The target was the protein-export protein SecB, from Alphaproteobacteria.

Target sequence: MTEDEIVSETPNAAATGNSPKPQEINSTSLIINGQYIKELSFEVPNAPKIFQDLSKATPDIKINVDVQAKNIVENSYEVFLEISANCNVNNEQAFVLDLIYAGVFTLNINSSMLQPTLLVECPKMLFPFARNIIADISRDGGFPPIMLAPVDFDKMYNKEIDKSETGGSKD

Starting nanobody, numbered sequentially along the chain: EVQLVESGGGLVQPGGSLRLSCVGSGRFYRFSVAGWYRQAPGQEPEFLARIINGIITNYADSVKGRFTISRDLAKSTVYLQMDYLKPEDTAVYYCNARRRATGEEAWGQGTQVTVSS

In silico complex, binder last:
């Protein structure tokens, strides 16, 4: 019983004057070229009255997170992390917050890893910055700061893949 | 607000191909889900294809392998490439988009596709 021994063909290419063999790209890389606020809005439509109600009632905050990616050029992608927060107090709207935080990424990776890299790894890198922006703007807006819990981007991605595989002829 | 306008429909012979386009106005890039539906006279709308998060695609079994959805966010356009068309593909084709962060949804006016010899 013998373990397979990989026969390595290493020509002793002490062949002088030879052109170098084509360079094979076997490594993966991810470079963040830049990141920025693409959109930010924060509205308090019932100010200043709503602030009187804050001391008497518990705010109801609903948060939604979404991700998109688009190809710009040759292995360069813009990834959008979208976060929406809507807060109500006593059935009145306290604030509405929309943030699209974006980054440009250059990837040198296997094509089979493209989707999870763009929809999981890239948003993971953007999230701490988006989290801080949201905390700061809600605090500056006169509210207790919104402290986002970590987002499981792996779970979000796998859920979308499962839906895609089961495919529906409906909604 | 976003409005969607379809184009590229028409009359085509069985076995032929068509490419539908759907152009979104405004900040169409906000809409993480975009897709195509069709409706033949007297029937319920039928889901055909969708593209999610700009990358993930999903197809109805009836068109899998013949139809291809794609999206060019820079051109605010969603495409449906339809190959090997059959008479049963005759319908009005609609594009749809949904902004999941807010629930906002948009529909186009529809474009007629007729497959006959």
């Amino acid at each position: 019983m013998t373990e397979d021994e990989i026969v390595s063909e290493t020509p002793n290419a002490a062949a002088t004057g030879n052109s170098p063999k084509p360079q094979e790209i076997n490594s993966t890389s991810l470079i963040i070229n830049g990141q920025y606020i693409k959109e930010l809005s924060f509205e308090v439509p019932n100010a200043p009255k709503i602030f009187q109600d804050l001391s008497k009632a518990t705010p109801d905050i609903k948060i939604n997170v979404d991700v998109q990616a688009k190809n710009i050029v040759e292995n360069s992608y813009e990834v959008f992390l979208e976060i929406s927060a809507n807060c109500n107090v006593n059935n009145e709207q306290a604030f509405v917050l929309d943030l699209i935080y974006a980054g440009v990424f250059t990837l040198n990776i296997n094509s089979s890893m493209l989707q999870p890299t763009l929809l999981v790894e890239c948003p993971k890198m953007l999230f701490p910055f988006a989290r801080n922006i949201i905390a700061d703007i809600s605090r500056d807006g006169g509210f207790p700061p919104i402290m986002l819990a970590p987002v499981d981007f792996d779970k979000m991605y796998n859920k979308e893949i499962d839906k895609s595989e089961t495919g529906g002829s409906k909604d | 607000e976003v409005q969607l306008v379809e184009s590229g429909g028409g009359l085509v012979q069985p076995g032929g191909s068509l490419r539908l386009s759907c152009v979104g106005s405004g900040r169409f890039y906000r809409f993480s889900v975009a897709g195509w539906y069709r409706q033949a006279p007297g029937q319920e709308p039928e889901f055909l294809a969708r593209i999610i998060n700009g990358i993930i695609t999903n197809y109805a079994d009836s068109v899998k392998g013949r139809f291809t959805i794609s999206r060019d966010l820079a051109k605010s356009t969603v495409y449906l490439q339809m190959d090997y068309l059959k008479p049963e593909d005759t319908a009005v084709y609609y594009c749809n988009a949904r902004r999941r962060a807010t629930g906002e949804e948009a529909w186009g006016q529809g474009t007629q596709v007729t497959v006959s010899s």

All structures and binding effects described here were computed, and only experiment could confirm them.

The first mutant carried S32→G in the nanobody's CDR1, where the serine hydrogen-bonded to target D66 and lay against Q68 on the same strand. Once this substitution was introduced, the predicted interaction weakened sharply, and the complex could not be modelled reliably. Glycine gave up the hydroxyl and made the loop more flexible, and either could have loosened its hold on the strand. The starting design remained the template, the best sequence so far and the basis for the next mutant.

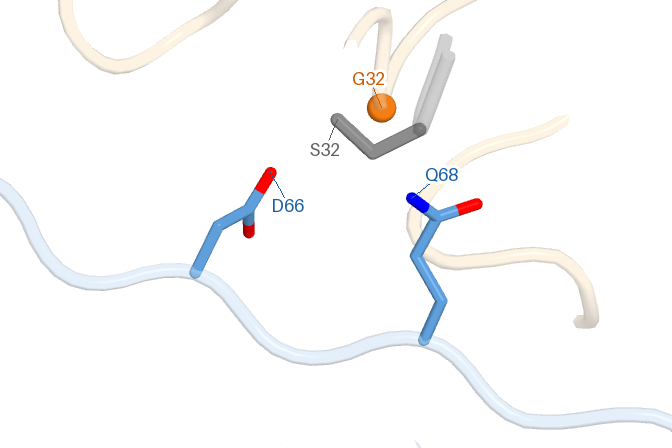
S32→G beside target D66 and Q68, with the old side chain gray, the new one orange and target residues blue. These views use one predicted model apiece and draw its polar contacts as dashes; the text goes by what most predictions agree on, which may be fewer bonds.

In CDR2, I55→S replaced an isoleucine that rested on Q115, L118 and L119 of a target helix. This mutant was predicted to bind much more loosely than the template, and no dependable binding mode emerged. A small polar side chain was probably a poor cover for a pair of leucines.

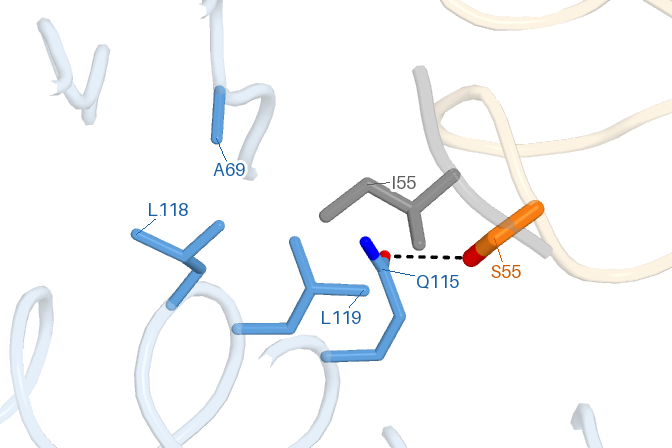
I55→S with target A69, Q115, L118 and L119.

I55→M put a longer, unbranched side chain against the same helix. Relative to the template, it was predicted to be beneficial for binding. The methionine kept Q115 and L118, gave up L119 in this model, and reached A69 and L114, while binder R30 gained a contact with target I100. A flexible hydrophobic chain seemed well suited to spanning the space between the helix and the neighbouring strand. This mutant became the template.

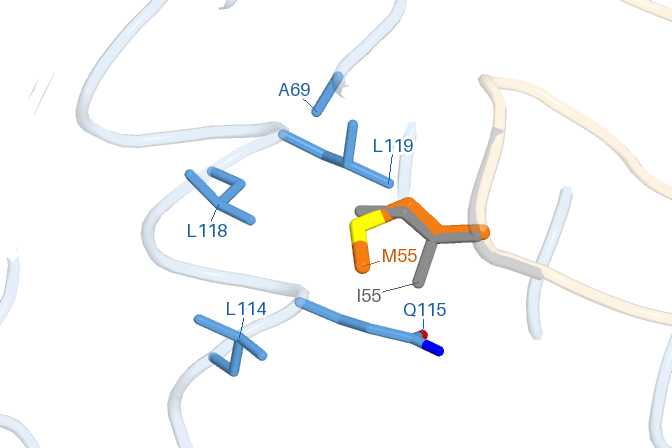
I55→M with target A69, L114, Q115, L118 and L119.

I52→F, also in CDR2, enlarged a residue that leaned on E160 in another target helix. Introducing it brought a decline in predicted binding. The phenylalanine touched both E160 and K163, and binder N58 gained a hydrogen bond to the backbone of target S164, so the added contacts did not explain the loss. Possibly a rigid ring was awkward to accommodate beside these charged residues.

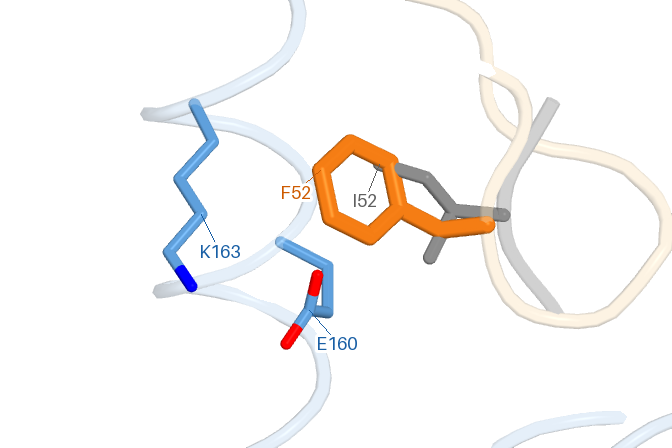
I52→F with target E160 and K163.

M55→G removed the side chain that lay across target A69, L114, Q115 and L118. The computed outcome was a large loss of binding, with no convincing placement of the nanobody. Taken with the serine result, this suggested that position 55 needed substantial nonpolar bulk.

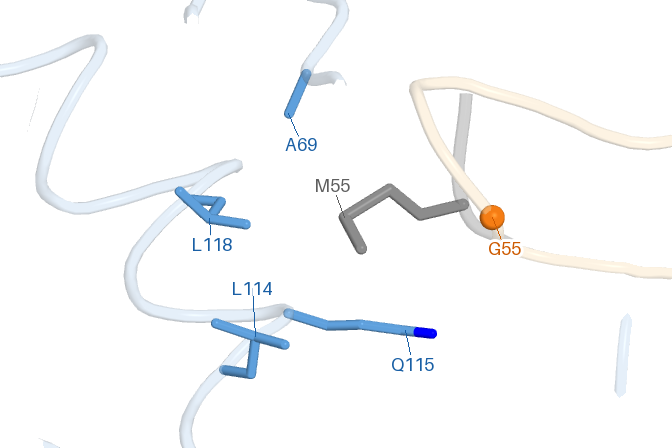
M55→G, overlaid on the template's pose, with target A69, L114, Q115 and L118.

In CDR3, R100→W replaced an arginine that formed salt bridges with target D66 and E160 but also sat near the like charge of K163. With the tryptophan in place, the predicted interaction was about as strong as before, although the nanobody shifted. W100 lay against target V67, M156 and Y157 and hydrogen-bonded to D66 through its backbone. The backbones of binder F31 and S32 gained bonds to target Q68 and D66, while binder R27 and Y29 lost their polar links to E39 and Y29 left K38. The gains and losses apparently cancelled, and the template kept its arginine.

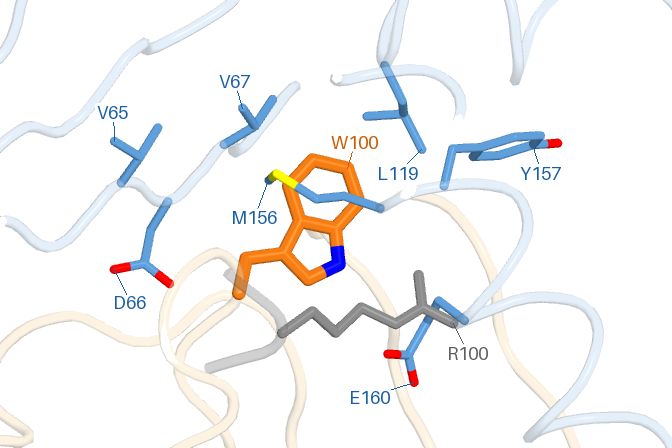
R100→W, with the template overlaid on the new pose, among target D66, V67, M156, Y157 and E160.

N58→D altered a CDR2 asparagine that touched and hydrogen-bonded to target S164. The mutant was expected to bind far more loosely. The aspartate only grazed S164, binder R30 lost its packing against target E39 and I100, and binder F47 parted from target G168. The shape had hardly changed, so the likely causes were the missing amide donor and a new negative charge near a helix that already carried E160.

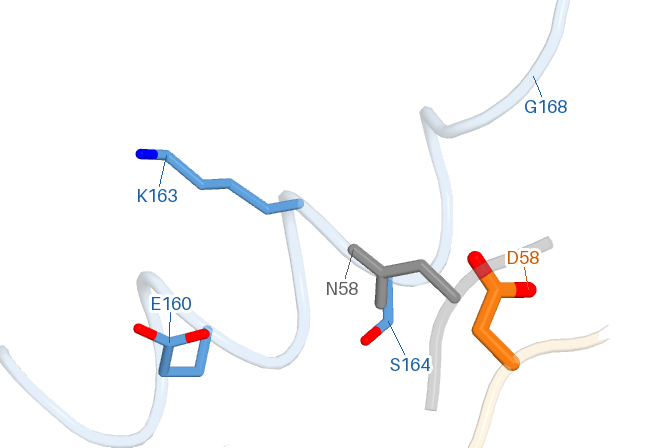
N58→D with target E160, K163, S164 and G168.

Back in CDR1, F31→V shortened a residue that made only glancing contact with target Q68. The substitution was predicted to be strongly detrimental, and the model gave no trustworthy complex. So slight a contact could hardly account for that. The ring may instead have supported the loop from within, positioning its neighbours Y29, R30 and S32.

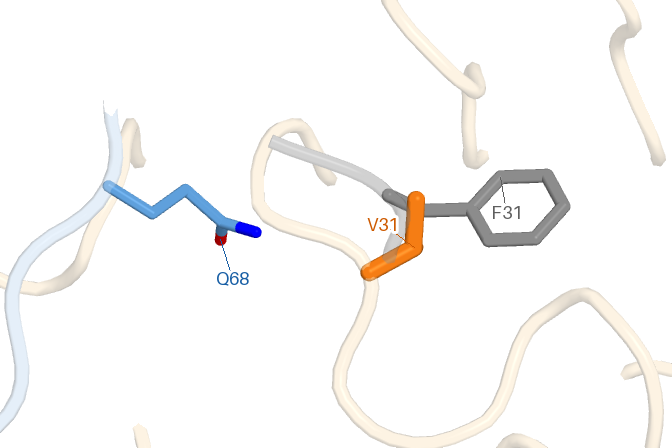
F31→V, overlaid on the template's pose, with target Q68.

I52→L moved the branch point of the side chain resting on target E160 without changing its size. What followed was an improvement in predicted binding. The leucine itself scarcely reached E160, but binder Y29 settled against target E39 and gained a backbone hydrogen bond to K70. Binder R30 and F47 lost their contacts with target I100 and G168, and binder N53 lost its hydrogen bond to D66. This mixed exchange offered no clear explanation, though leucine may have let the loops seat better than either isoleucine or phenylalanine did. It was carried forward, together with M55.

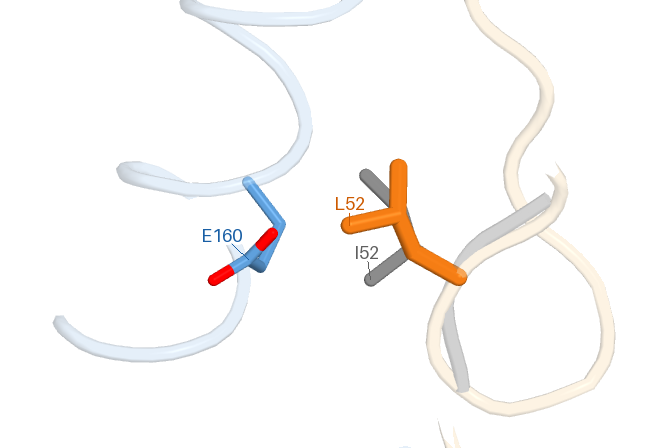
I52→L beside target E160.

I56→Y changed a CDR2 residue nestled among target L119, Y157 and I161, where the helices met. The modelled outcome for engagement of the target was a severe loss, and the nanobody found no well-defined position. The hollow was probably too tight for a long aromatic side chain with a polar tip.

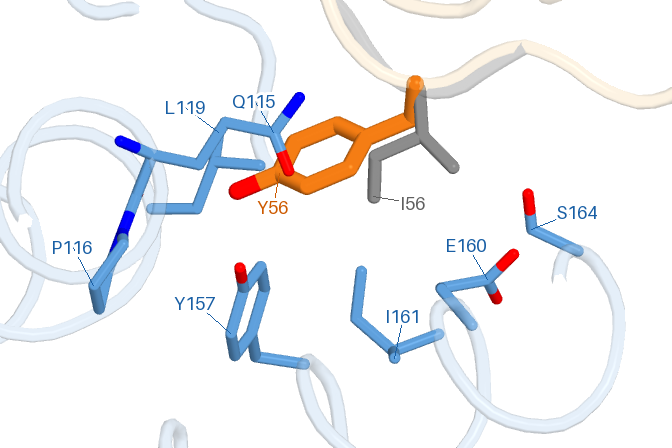
I56→Y, overlaid on the template's pose, with target residues including L119, Y157, E160 and I161.

F31→M offered a flexible hydrophobic chain in place of the ring that brushed target Q68. Once it was introduced, the predicted interaction weakened greatly, and the docking was again uncertain. Since neither valine nor methionine could stand in, hydrophobicity alone seemed insufficient, and the loop probably depended on the shape of the phenylalanine.

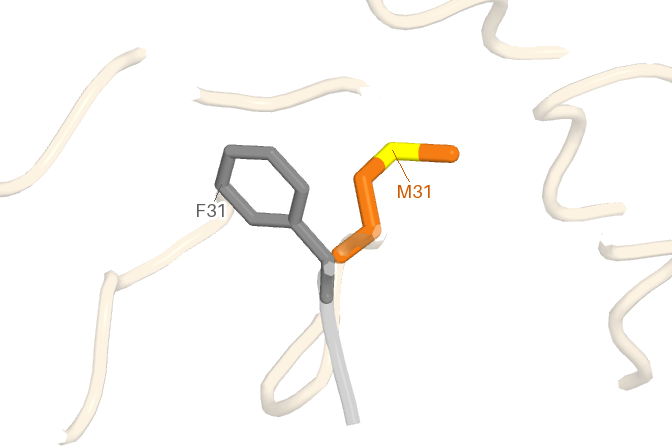
Close-up of F31→M, with no target residue near enough to be drawn.

Y29→M replaced a well-connected CDR1 residue. The tyrosine lay on target K38, E39 and F80, hydrogen-bonded to E39, and used its backbone to bond with Q68 and K70. The mutant was predicted to bind much less tightly. Methionine kept K38, F80 and the backbone bond to Q68, and added I100, but lost E39 and the bond to K70. Elsewhere, binder R30 formed a salt bridge with target D98, binder N53 regained D66, and binder A101 left target E82. Nonpolar contact apparently could not make up for a ring whose hydroxyl reached E39.

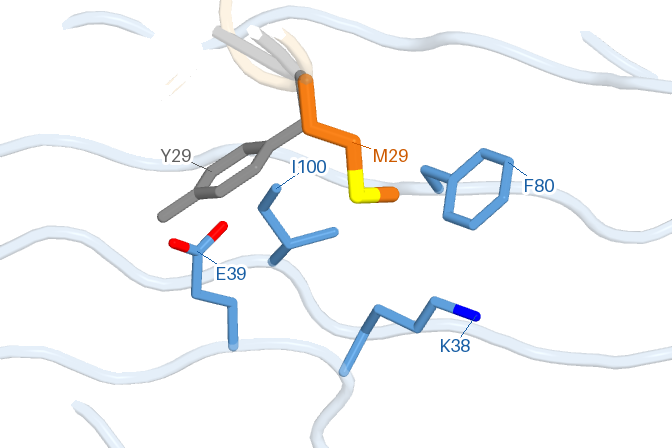
Y29→M, with the template overlaid on the new pose, among target K38, E39, F80 and I100.

In CDR3, A101→K put a long, positive side chain where alanine had sat against target E82. Relative to the template, this was likely to be very detrimental to binding. The lysine touched N64 and E82 but made no salt bridge, while binder N53 recovered its bond to target D66 and binder Y29 lost its bond to K70. Binder R99 already paired with E82, so another positive charge may have brought crowding with little electrostatic return.

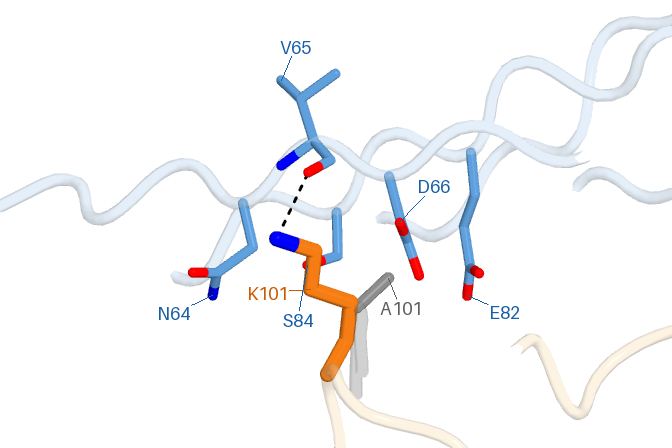
A101→K with target N64, V65, D66, E82 and S84.

G54→I added a branched side chain to CDR2 at a point that only skimmed target Q68 and A69. The result was a steep decline in computed binding. The nanobody adopted a different pose, with I54 against target P45, Q93 and V96 and its backbone bonded to E43. Those contacts were best read as a sign that the original site could no longer accommodate the loop.

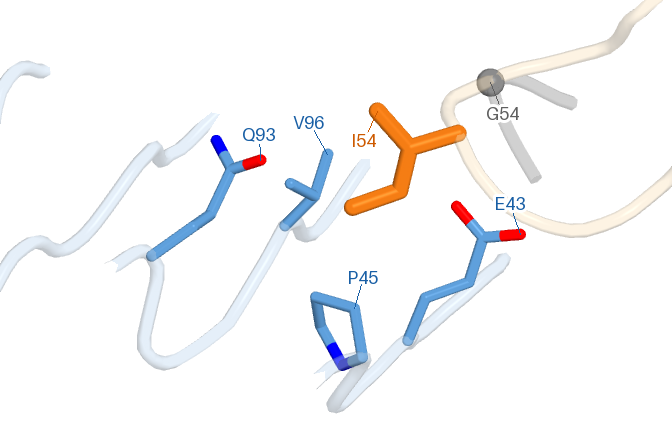
G54→I, with the template overlaid on the new pose, near target E43, P45, Q93 and V96.

G54→A added just a methyl group at the same spot beside target Q68 and A69. The predicted outcome was again a large loss, this time without any credible pose. Both results suggested that the turn required glycine, either for its backbone angles or because the close approach of binder N53 to the strand left no room.

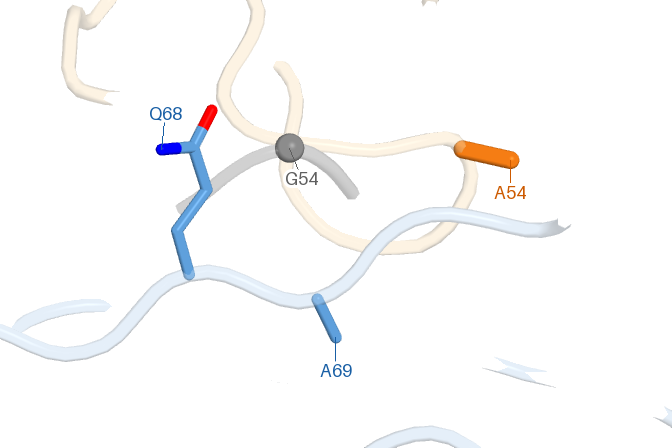
G54→A, overlaid on the template's pose, with target Q68 and A69.

R50→E reversed a charge at the base of CDR2, where the arginine had only marginal contact with G168 and K170 in the target's tail. With this substitution, the modelled interaction strengthened. The glutamate made no lasting contact with the target, although binder N58 gained a hydrogen bond to target S164 and binder Y29 lost its backbone bond to K70. The benefit was presumably indirect, perhaps from removing a positive charge near K170 or from better positioning of N58. This mutant became the template.

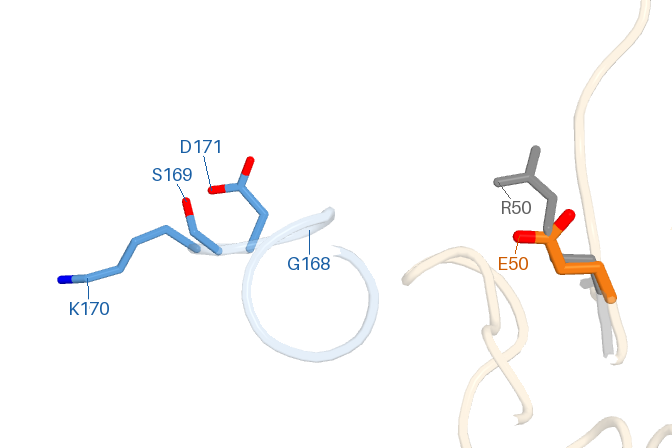
R50→E with target G168, S169, K170 and D171.

I56→V trimmed a carbon from the side chain lodged among target L119, Y157 and I161. The mutant was predicted to bind more loosely. Valine retained only I161, and binder N58 lost its hydrogen bond to target S164. With tyrosine apparently too large and valine too short, isoleucine looked closely matched to the hollow.

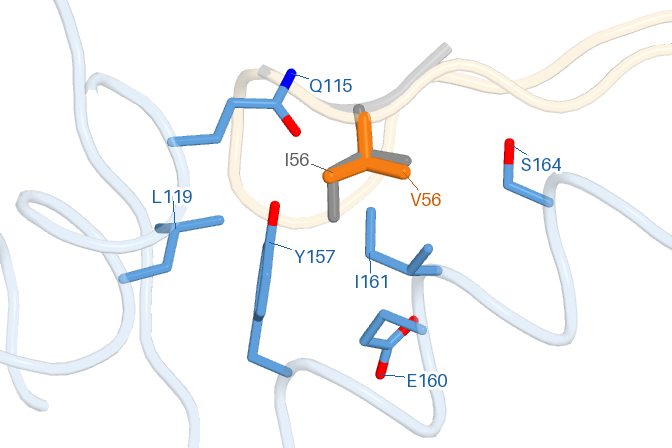
I56→V with target residues including L119, Y157, I161 and S164.

Y29→F removed only the hydroxyl from the ring that lay on target K38, E39 and F80 and hydrogen-bonded to E39. This was predicted to be highly detrimental, and no reliable complex was obtained. As with methionine, the side chain could no longer donate a hydrogen bond, which pointed to the link with E39 as an important anchor.

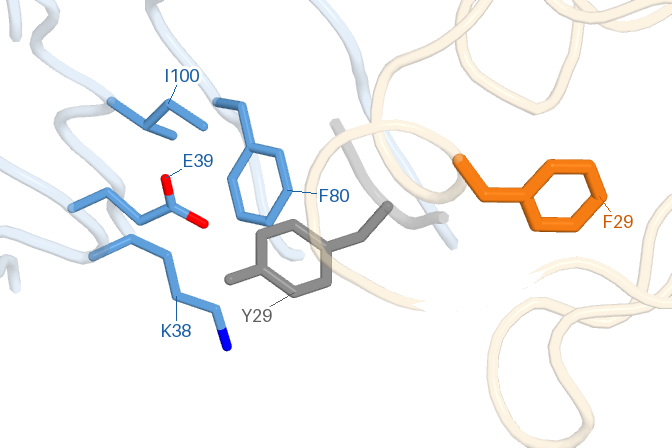
Y29→F, overlaid on the template's pose, with target K38, E39, F80 and I100.

The best design overall combined R50→E + I52→L + I55→M. It was predicted to bind far better than the starting nanobody, and its interface was modelled with confidence.

Final sequence: EVQLVESGGGLVQPGGSLRLSCVGSGRFYRFSVAGWYRQAPGQEPEFLAEILNGMITNYADSVKGRFTISRDLAKSTVYLQMDYLKPEDTAVYYCNARRRATGEEAWGQGTQVTVSS

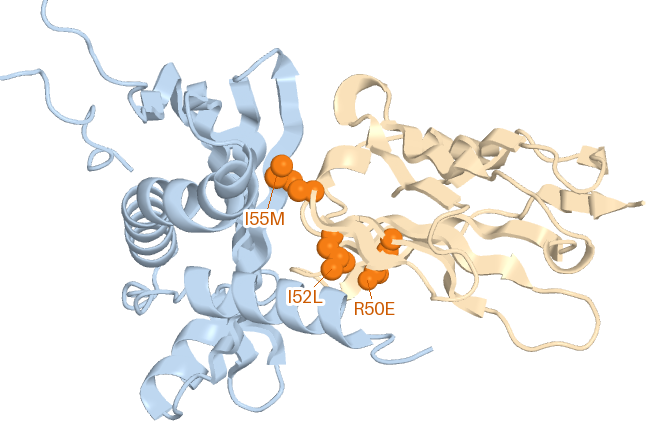
The whole final complex, with the target pale blue, the binder pale orange and the substituted side chains as orange spheres.

Taken together, the predictions favored a binder that combined hydrogen bonds to SecB's strands with closely fitted nonpolar side chains against its helices. On the strands, they favored tyrosine at binder position 29, with its hydroxyl available to target E39, and serine at 32 for D66. Binder N53 bonded to the backbone of target V67 and A69, and binder R30, R99 and R100 paired with the acidic E39, E82, D66 and E160, though tryptophan did about as well at 100. On the helices, the preferred residues were methionine at 55 over target A69, Q115, L118 and L119, isoleucine at 56 among L119, Y157 and I161, and a neutral asparagine at 58 for S164.

Residues with little direct contact also mattered, and the models favored F31, E50, L52 and G54 in the binder. They argued against small residues at 55, aromatic rings at 52 or 56, a shorter chain at 56, a negative charge at 58, lysine at 101, and even a methyl group at 54.